Interviewer: How does an antibody grip a surface that mixes acidic side chains with oily ones and exposed backbone? That is the problem posed by this site on the sporulation protein Cse60, from Bacillota.

The target sequence is: MKIKIFKDFIGDGFDIVNLENEINNFIKNKKVIDIKQSVIYDNEIGQGFITMTVLYENTKKIDNDYKLL

The starting antibody Fv is: VH: QVQLVQSGAEVKKPGASVKVSCKASGYTFTDYIMHWVRQAPGQGLEWMGRINFGKGYIKYAPRLQDRVTMTRDTSTSTVYMELSSLRSEDTAVYYCASTPGKFFYWGQGTTVTVSS VL: DVVMTQSPLSLPVTLGQPASISCKSSQSVQKYYGIIFFNWFQQRPGQSPRRLIYQGSNRAPGVPDRFSGSGSGTDFTLKISRVEAEDVGVYYCLQSGTLESLFGQGTRLEIK

In silico complex, binder last:
């Protein structure tokens, strides 16, 4: 089991979409075991922060070019 | 103390390009989005686009996307906006502005005049 | 495409009286993790804009408590409980909850 941590501040709608795309691109060829989300709002600066922790395993690469032909 | 300091006023001919800089100081660059906003004389605010300084994600306003380019230089804490194929209607004050949290900072504005 | 409609465009107000400015979005402004990307700005004559309200209803630092923001979804309101002479200027809403950010057209507030 491996982990990957994604962090961002909660800045606007476009950044949220890009964070999702970042995660989706990372996991597209992984076996995802779990995704844990943490959101912290800092009242002193008025800013939200998000951490996404992806628990995963690398998939075995299968070279099946002869099957696809 | 956060400051956004923009490059000086520019006078350009139609068809030229202009590149405006915005230097940030007193701020962490991984924690903000820089917007570019312009205001033609007597007109309202027009959003031009935004760049996430840390991650480099850029979104341009659709009306300008063919002519605007935004870049950043992390070593100098500076963002740039370049507008090409200038027309007289591009005459405006150009602002950089930062949006993180409850603190929102505007640059002093850069006047760009496009005249023949 | 999202359209922001601000009303009124011109707002003459008697000194000391309340004022109310509305912005309507053609699409619901979504919350993300309990945060709404909706702001109000004031631009005094000859000055750069400044933010009054962030995240729909929070006053920015240094903004007097006579300013308040409310609303959700498609309808947002800025209120000034008692207009003062220094409140003259143009007021803009901004939503940043979609792929683009969009300003309202502006409301010119004047003392009559």
């Amino acid at each position: 089991m491996k982990i990957k941590i994604f962090k961002d501040f909660i800045g606007d709608g476009f950044d949220i979409v890009n964070l999702e795309n970042e995660i989706n691109n990372f996991i597209k060829n992984k076996k995802v075991i779990d995704i844990k989300q943490s959101v912290i709002y800092d009242n002193e600066i008025g800013q939200g922060f998000i951490t996404m922790t992806v628990l995963y395993e690398n998939t075995k690469k299968i070279d099946n070019d002869y099957k696809l032909l | 103390q956060v400051q956004l300091v923009q490059s000086g006023a520019e006078v350009k001919k139609p068809g030229a390009s202009v590149k405006v800089s915005c230097k940030a100081s007193g701020y962490t660059f991984t924690d903000y989005i820089m917007h570019w906003v312009r205001q033609a004389p007597g007109q309202g605010l027009e959003w031009m686009g935004r760049i996430n300084f840390g991650k480099g994600y850029i979104k341009y306003a659709p009306r300008l996307q063919d002519r605007v380019t935004m870049t950043r230089d992390t070593s100098t804490s500076t963002v740039y906006m370049e507008l090409s194929s200038l027309r007289s209607e591009d005459t405006a004050v150009y602002y950089c502005a930062s949006t993180p949290g409850k603190f929102f900072y505007w640059g002093q504005g850069t006047t760009v005049t496009v005249s023949s | 495409d999202v359209v922001m409609t601000q009303s009124p465009l011109s707002l003459p107000v008697t000194l000391g009286q309340p004022a109310s400015i509305s912005c309507k979005s053609s699409q619901s402004v979504q919350k993300y993790y309990g945060i709404i990307f909706f702001n109000w700005f004031q631009q005094r004559p000859g000055q750069s804009p400044r933010r009054l309200i962030y995240q729909g209803s929070n006053r920015a630092p240094g903004v007097p408590d006579r300013f308040s923001g409310s609303g959700s979804g498609t309808d947002f309101t800025l209120k000034i409980s008692r207009v003062e002479a220094e409140d003259v200027g143009v007021y803009y809403c901004l939503q940043s909850g979609t792929l683009e950010s969009l300003f309202g057209q502006g409301t010119r507030l004047e003392i009559k």

Designer: It has to satisfy each kind of chemistry at close quarters. All the structures and binding effects here are computed, and however believable, none is measured. Numbering is sequential along each chain; H: and L: mark the antibody's heavy and light chains, and unprefixed residues are the target's. Each candidate is compared with the baseline, the best design so far, and only improvements carry forward.

Interviewer: Can I order L:S96A without worrying about losing binding?

Designer: No, binding is predicted to drop. L:Ser96, in CDR-L3, forms a backbone-to-backbone hydrogen bond with Gly13, and the alanine candidate yields no reliable bound structure. Alanine could make the same bond, so the contacts leave the loss unexplained.

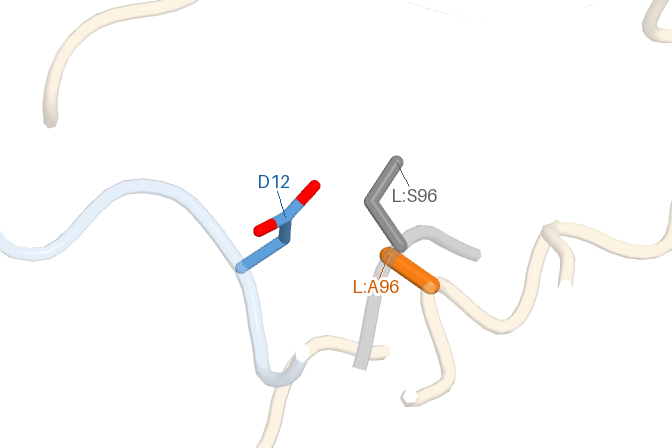
L:S96A near target Asp12, with the old side chain gray, the new one orange and the target blue. Each close-up shows one of several predicted models, with close polar atoms joined by dashes; the text goes by what most predictions agree on, which may be fewer bonds.

Interviewer: What's the binding verdict on H:I58L?

Designer: Indifferent: no real change is predicted. This CDR-H2 isoleucine only grazes Phe14, and leucine makes no consistent contact. Nearby, H:Arg50 loses its salt bridge to Asp12 while packing shifts toward Gly13, at no apparent net cost.

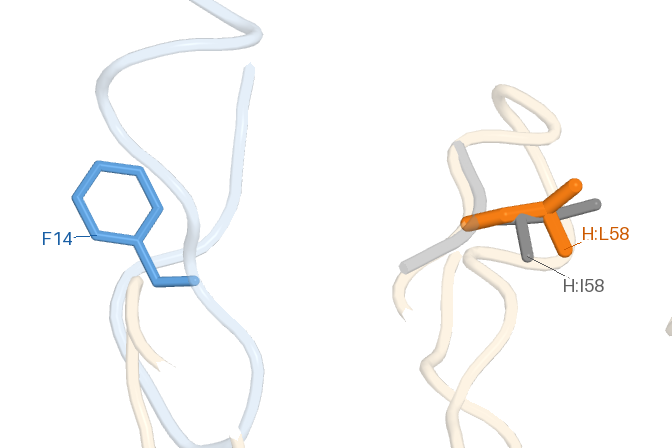
H:I58L with target Phe14.

Interviewer: Is the interaction likely to be reinforced by H:K55R?

Designer: No, it is likely left as is. H:Lys55, in CDR-H2, hydrogen-bonds to the Lys7 backbone, rests against Asp8 and forms a salt bridge with Glu22. Arginine keeps both bonds and also pairs with Asp8, but either positive side chain seems adequate.

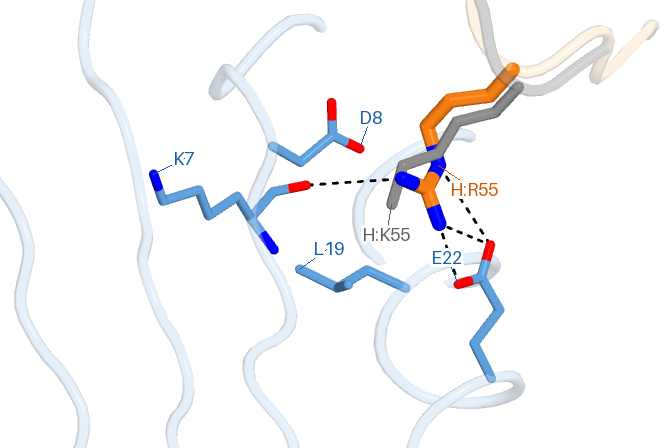
H:K55R with target Lys7, Asp8 and Glu22.

Interviewer: For H:K55Y, which way does binding move?

Designer: Downward, by prediction. Tyrosine still bonds to the Lys7 backbone and lies against that residue, but the Glu22 salt bridge and Asp8 contact disappear, as does the bridge from H:Arg50 to Asp12. Since arginine is tolerated here, the missing positive charge is a plausible cause.

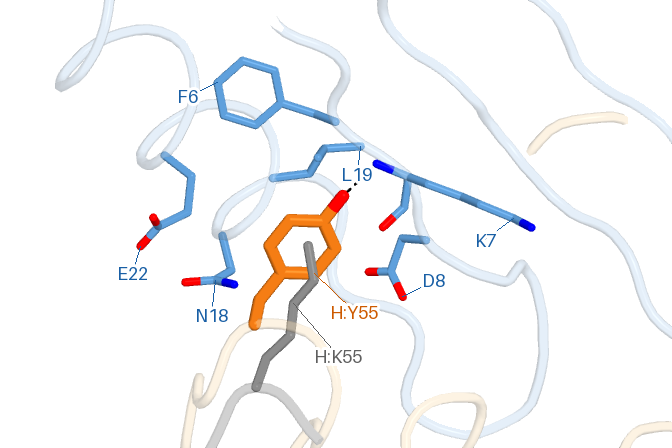
H:K55Y with target Lys7, Asp8 and Glu22.

Interviewer: Can I order L:I35L without sacrificing binding?

Designer: Yes, binding is expected to hold steady. In CDR-L1, isoleucine sits against Ile10 and Tyr41; leucine keeps Ile10 and trades Tyr41 for Val39, Gly48 and Ile50. Elsewhere, H:Asn52 lets go of Asp15, and H:Asp31 approaches the like-charged Asp8. Either oily side chain appears to suit this hydrophobic patch.

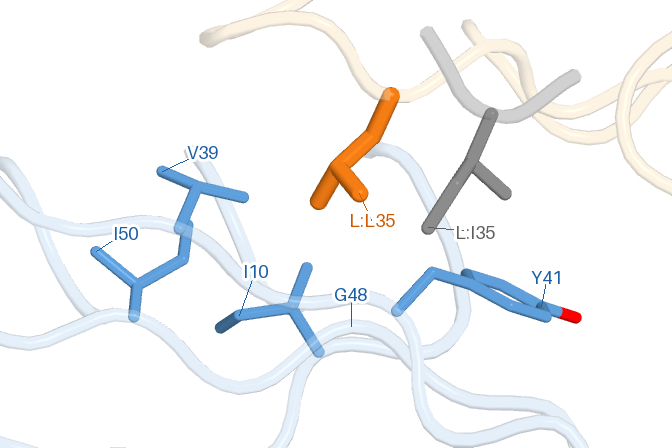
L:I35L with target Ile10, Val39, Tyr41, Gly48 and Ile50.

Interviewer: What's the verdict on H:K102M?

Designer: Predicted binding is essentially unchanged. The CDR-H3 lysine hydrogen-bonds to the backbones of Glu44 and Ile45 and leans on Ile45. Methionine moves to Gly46, pairing backbone to backbone, while L:Gln55 loses its bond to Tyr41. Backbone pairing may matter more here than charge.

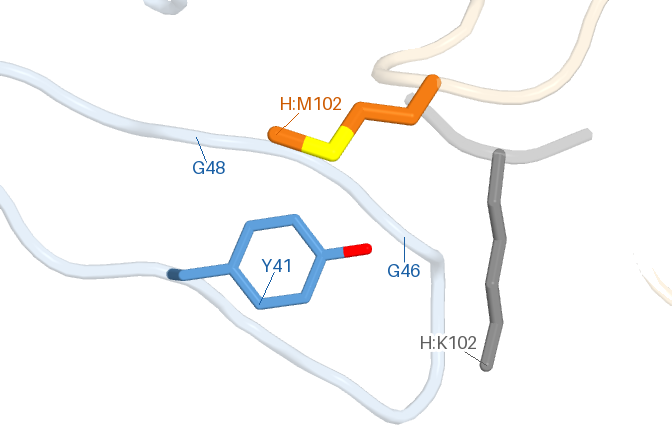
H:K102M with target Tyr41, Gly46 and Gly48, the old binder overlaid on the new pose.

Interviewer: Would L:Y32L reinforce the interaction?

Designer: No, it would likely undermine it. The tyrosine ring, in CDR-L1, lies against Ile16, which leucine hardly reaches. Being hydrophobic is apparently not enough without the ring's length or breadth.

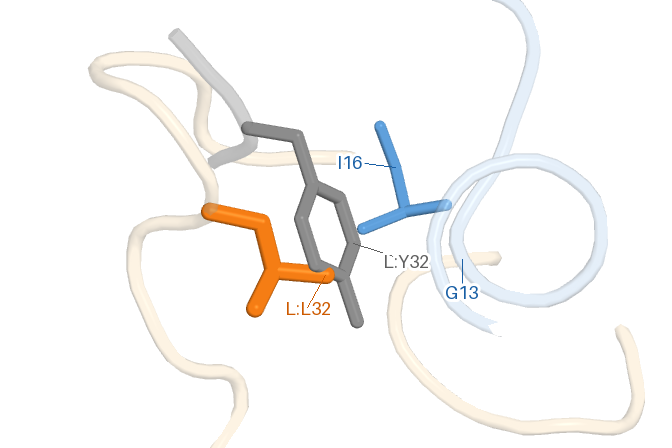
L:Y32L with target Gly13 and Ile16.

Interviewer: In which direction does H:N52R shift binding?

Designer: Upward: predicted binding improves. The CDR-H2 asparagine hydrogen-bonds to Asp15. Arginine forms salt bridges with both Asp8 and Asp15 and lies against Phe9. Its reach and charge probably outweigh the contacts H:Lys55 loses with Lys7 and Asp8. L:Tyr33 also gains a hydrogen bond to Gln37. This candidate becomes the baseline.

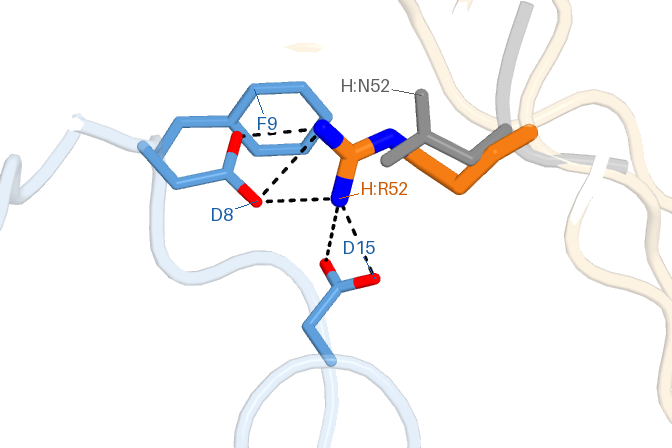
H:N52R with target Asp8, Phe9 and Asp15.

Interviewer: Can I order L:T98S without losing binding?

Designer: Yes, modelled binding holds steady. Both threonine and serine merely brush Gly13 and Phe14 from CDR-L3, so the missing methyl group presumably contributes little.

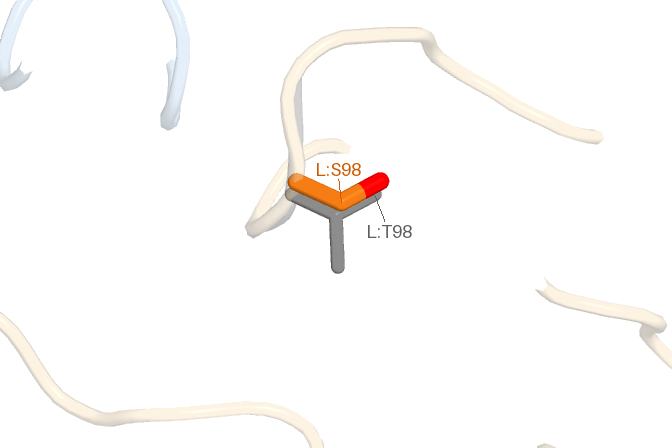
L:T98S, with no target residue close enough to draw.

Interviewer: What's the binding verdict on H:G54N?

Designer: Indifferent, according to the prediction. Neither glycine nor asparagine holds a contact with the target from this CDR-H2 position, so the added amide finds no partner there.

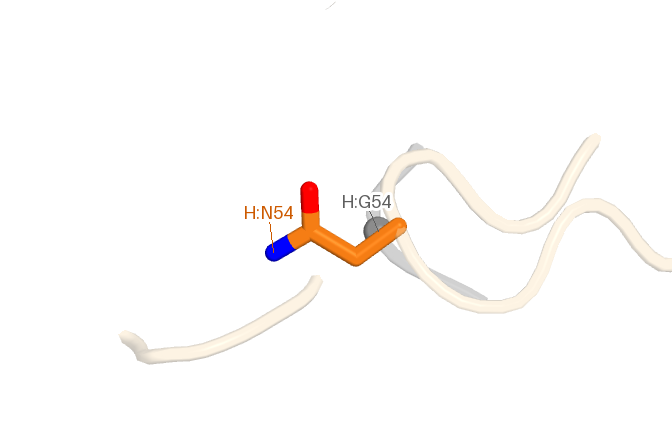
H:G54N, with no target residue near enough to show.

Interviewer: Is the interaction likely to be strengthened by L:Y32F?

Designer: No, it likely stays as it is. Phenylalanine covers Ile16 as tyrosine does, although hydrogen bonds from L:Tyr33 to Gln37 and from L:Gln55 to Gly46 lapse. Taken with the leucine candidate, this suggests the ring matters and its hydroxyl is dispensable.

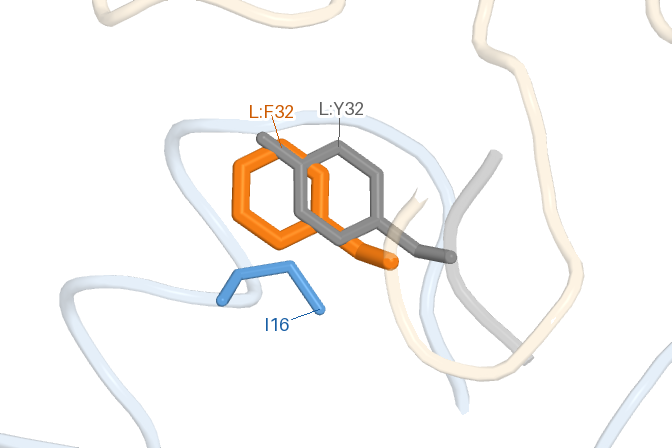
L:Y32F with target Ile16.

Interviewer: For H:K59Y, what is the direction of any change?

Designer: No shift in binding is predicted. Lysine and tyrosine both rest on Phe14 from CDR-H2. Lysine's hydrocarbon stem may already supply what a ring can offer, and its charge seems unnecessary.

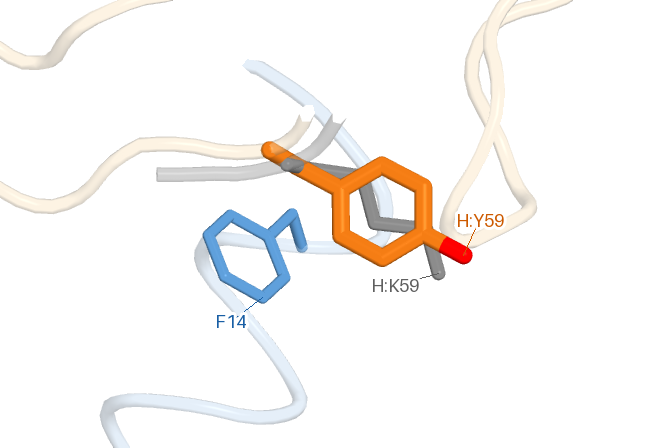
H:K59Y with target Phe14.

Interviewer: Can I order H:P100R without worrying about losing binding?

Designer: Yes, binding is predicted to improve. The CDR-H3 proline scarcely meets Gln47, whereas arginine hydrogen-bonds to it and lies against Phe9. H:Ile33 shifts from Phe9 to Asp12, and H:Phe103 gains contact with Ile45. Arginine makes no salt bridge, so reach and hydrogen bonding are the likelier explanation. The baseline now carries H:N52R/H:P100R.

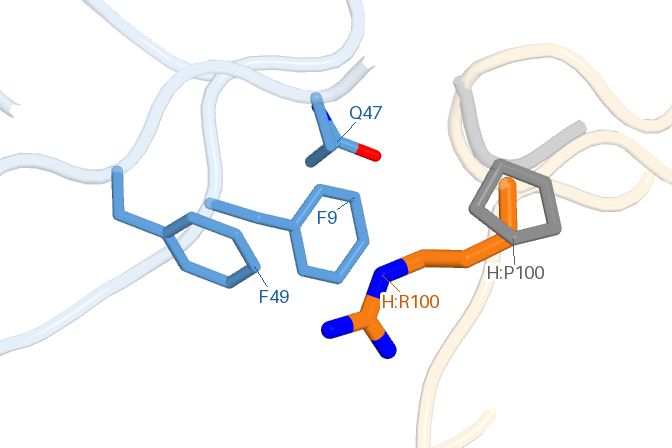
H:P100R with target Phe9, Gln47 and Phe49.

Interviewer: What's the verdict on H:G54N against this baseline?

Designer: Again, no real change is expected. Even with arginine at H:100, neither glycine nor asparagine engages the target consistently.

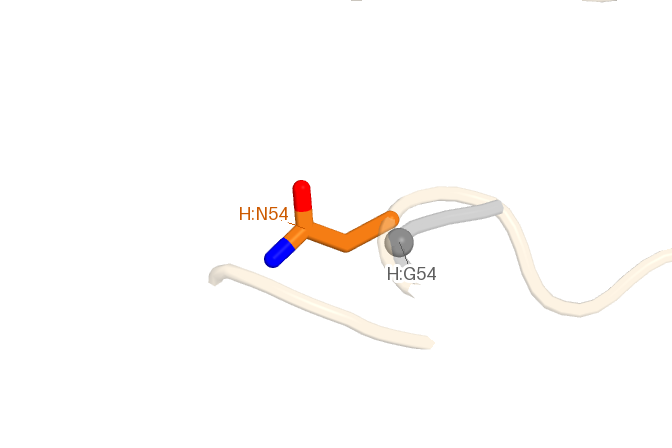
H:G54N, with no target residue within drawing range.

Interviewer: Is H:D31V likely to reinforce the interaction?

Designer: No, it is predicted to weaken it. H:Asp31, in CDR-H1, sits against Phe9, and valine only skims it. H:Arg100 also leaves Phe9 as H:Ile33 returns there, and H:Phe29 loses Ile45. Valine's branched shape may disturb the local fit, despite its oiliness.

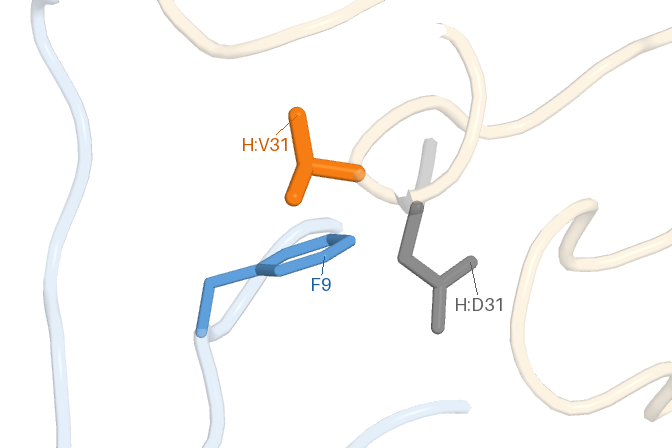
H:D31V with target Phe9.

Interviewer: Which way does binding go with H:R52W?

Designer: Sharply downward, in the prediction. Tryptophan touches Asp8 and Phe9 but forfeits arginine's salt bridges to Asp8 and Asp15, while H:Ile33 loses Gly11 and Asp12. Arginine outperforms both neutral residues seen here, suggesting that charge pairing counts for more than bulk.

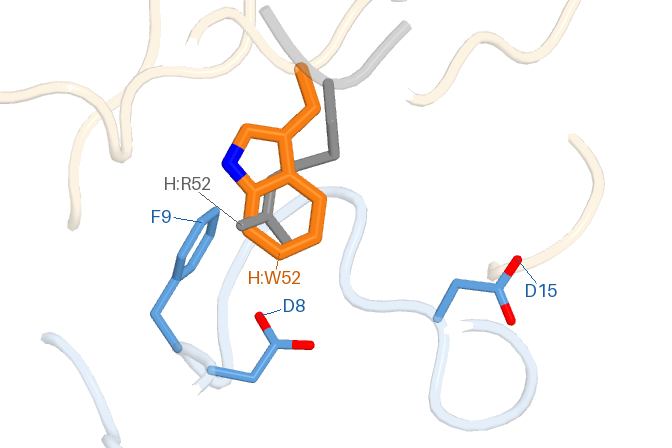
H:R52W with target Asp8, Phe9 and Asp15.

Interviewer: Can I order L:F37P without giving up binding?

Designer: Yes, computed binding stays about level. The CDR-L1 phenylalanine covers Ile10, Gly11 and Asp12, while proline keeps only Asp12. New contacts, L:Tyr32 with Asp12 and L:Tyr33 with Ile16, may compensate, but they don't fully explain the tolerance.

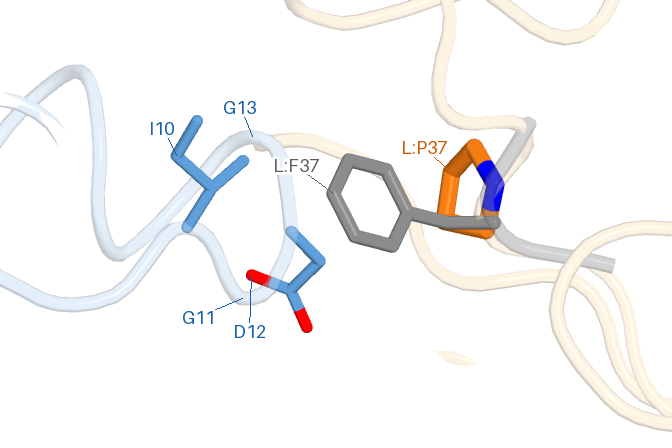
L:F37P with target Ile10, Gly11, Asp12 and Gly13.

Interviewer: Which design comes out best overall?

Designer: The one carrying H:N52R/H:P100R. It is predicted to bind far better than the start, with moderate confidence in the modelled interface.

Its sequence is: VH: QVQLVQSGAEVKKPGASVKVSCKASGYTFTDYIMHWVRQAPGQGLEWMGRIRFGKGYIKYAPRLQDRVTMTRDTSTSTVYMELSSLRSEDTAVYYCASTRGKFFYWGQGTTVTVSS VL: DVVMTQSPLSLPVTLGQPASISCKSSQSVQKYYGIIFFNWFQQRPGQSPRRLIYQGSNRAPGVPDRFSGSGSGTDFTLKISRVEAEDVGVYYCLQSGTLESLFGQGTRLEIK

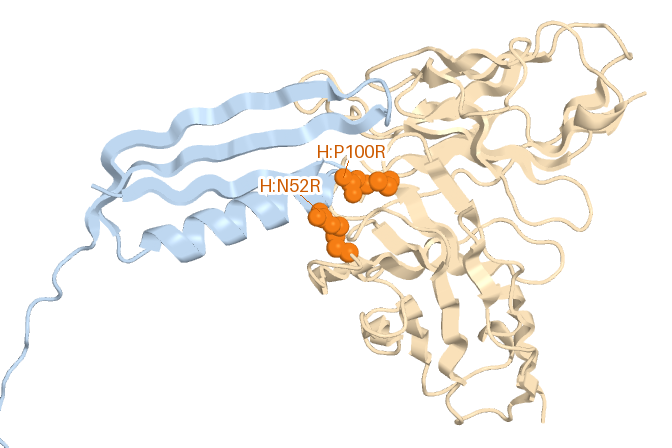
The final complex, with the target pale blue, the binder pale orange and the changed side chains as orange spheres.

Interviewer: So what does this target want from a binder?

Designer: The predictions favor positive charge in CDR-H2, facing the acids: arginine at H:52 for Asp8 and Asp15, and lysine or arginine at H:55 for Glu22. H:Arg50 pairs with Asp12 and Asp15, though it is never varied. Around Phe9, they favor aspartate over valine at H:31, and arginine at H:100, long enough to bond with Gln47 too.

On the light chain, they favor an aromatic ring at L:32 against Ile16, isoleucine or leucine at L:35 against the hydrophobic strands, and keeping L:Ser96. L:Tyr33 also covers those strands, but is untested.

They argue against replacing the charges at H:52 or H:55 with aromatics, or shrinking L:32 to leucine. Mutations at the fringe, at H:54, H:58 and L:98, bring no predicted gain.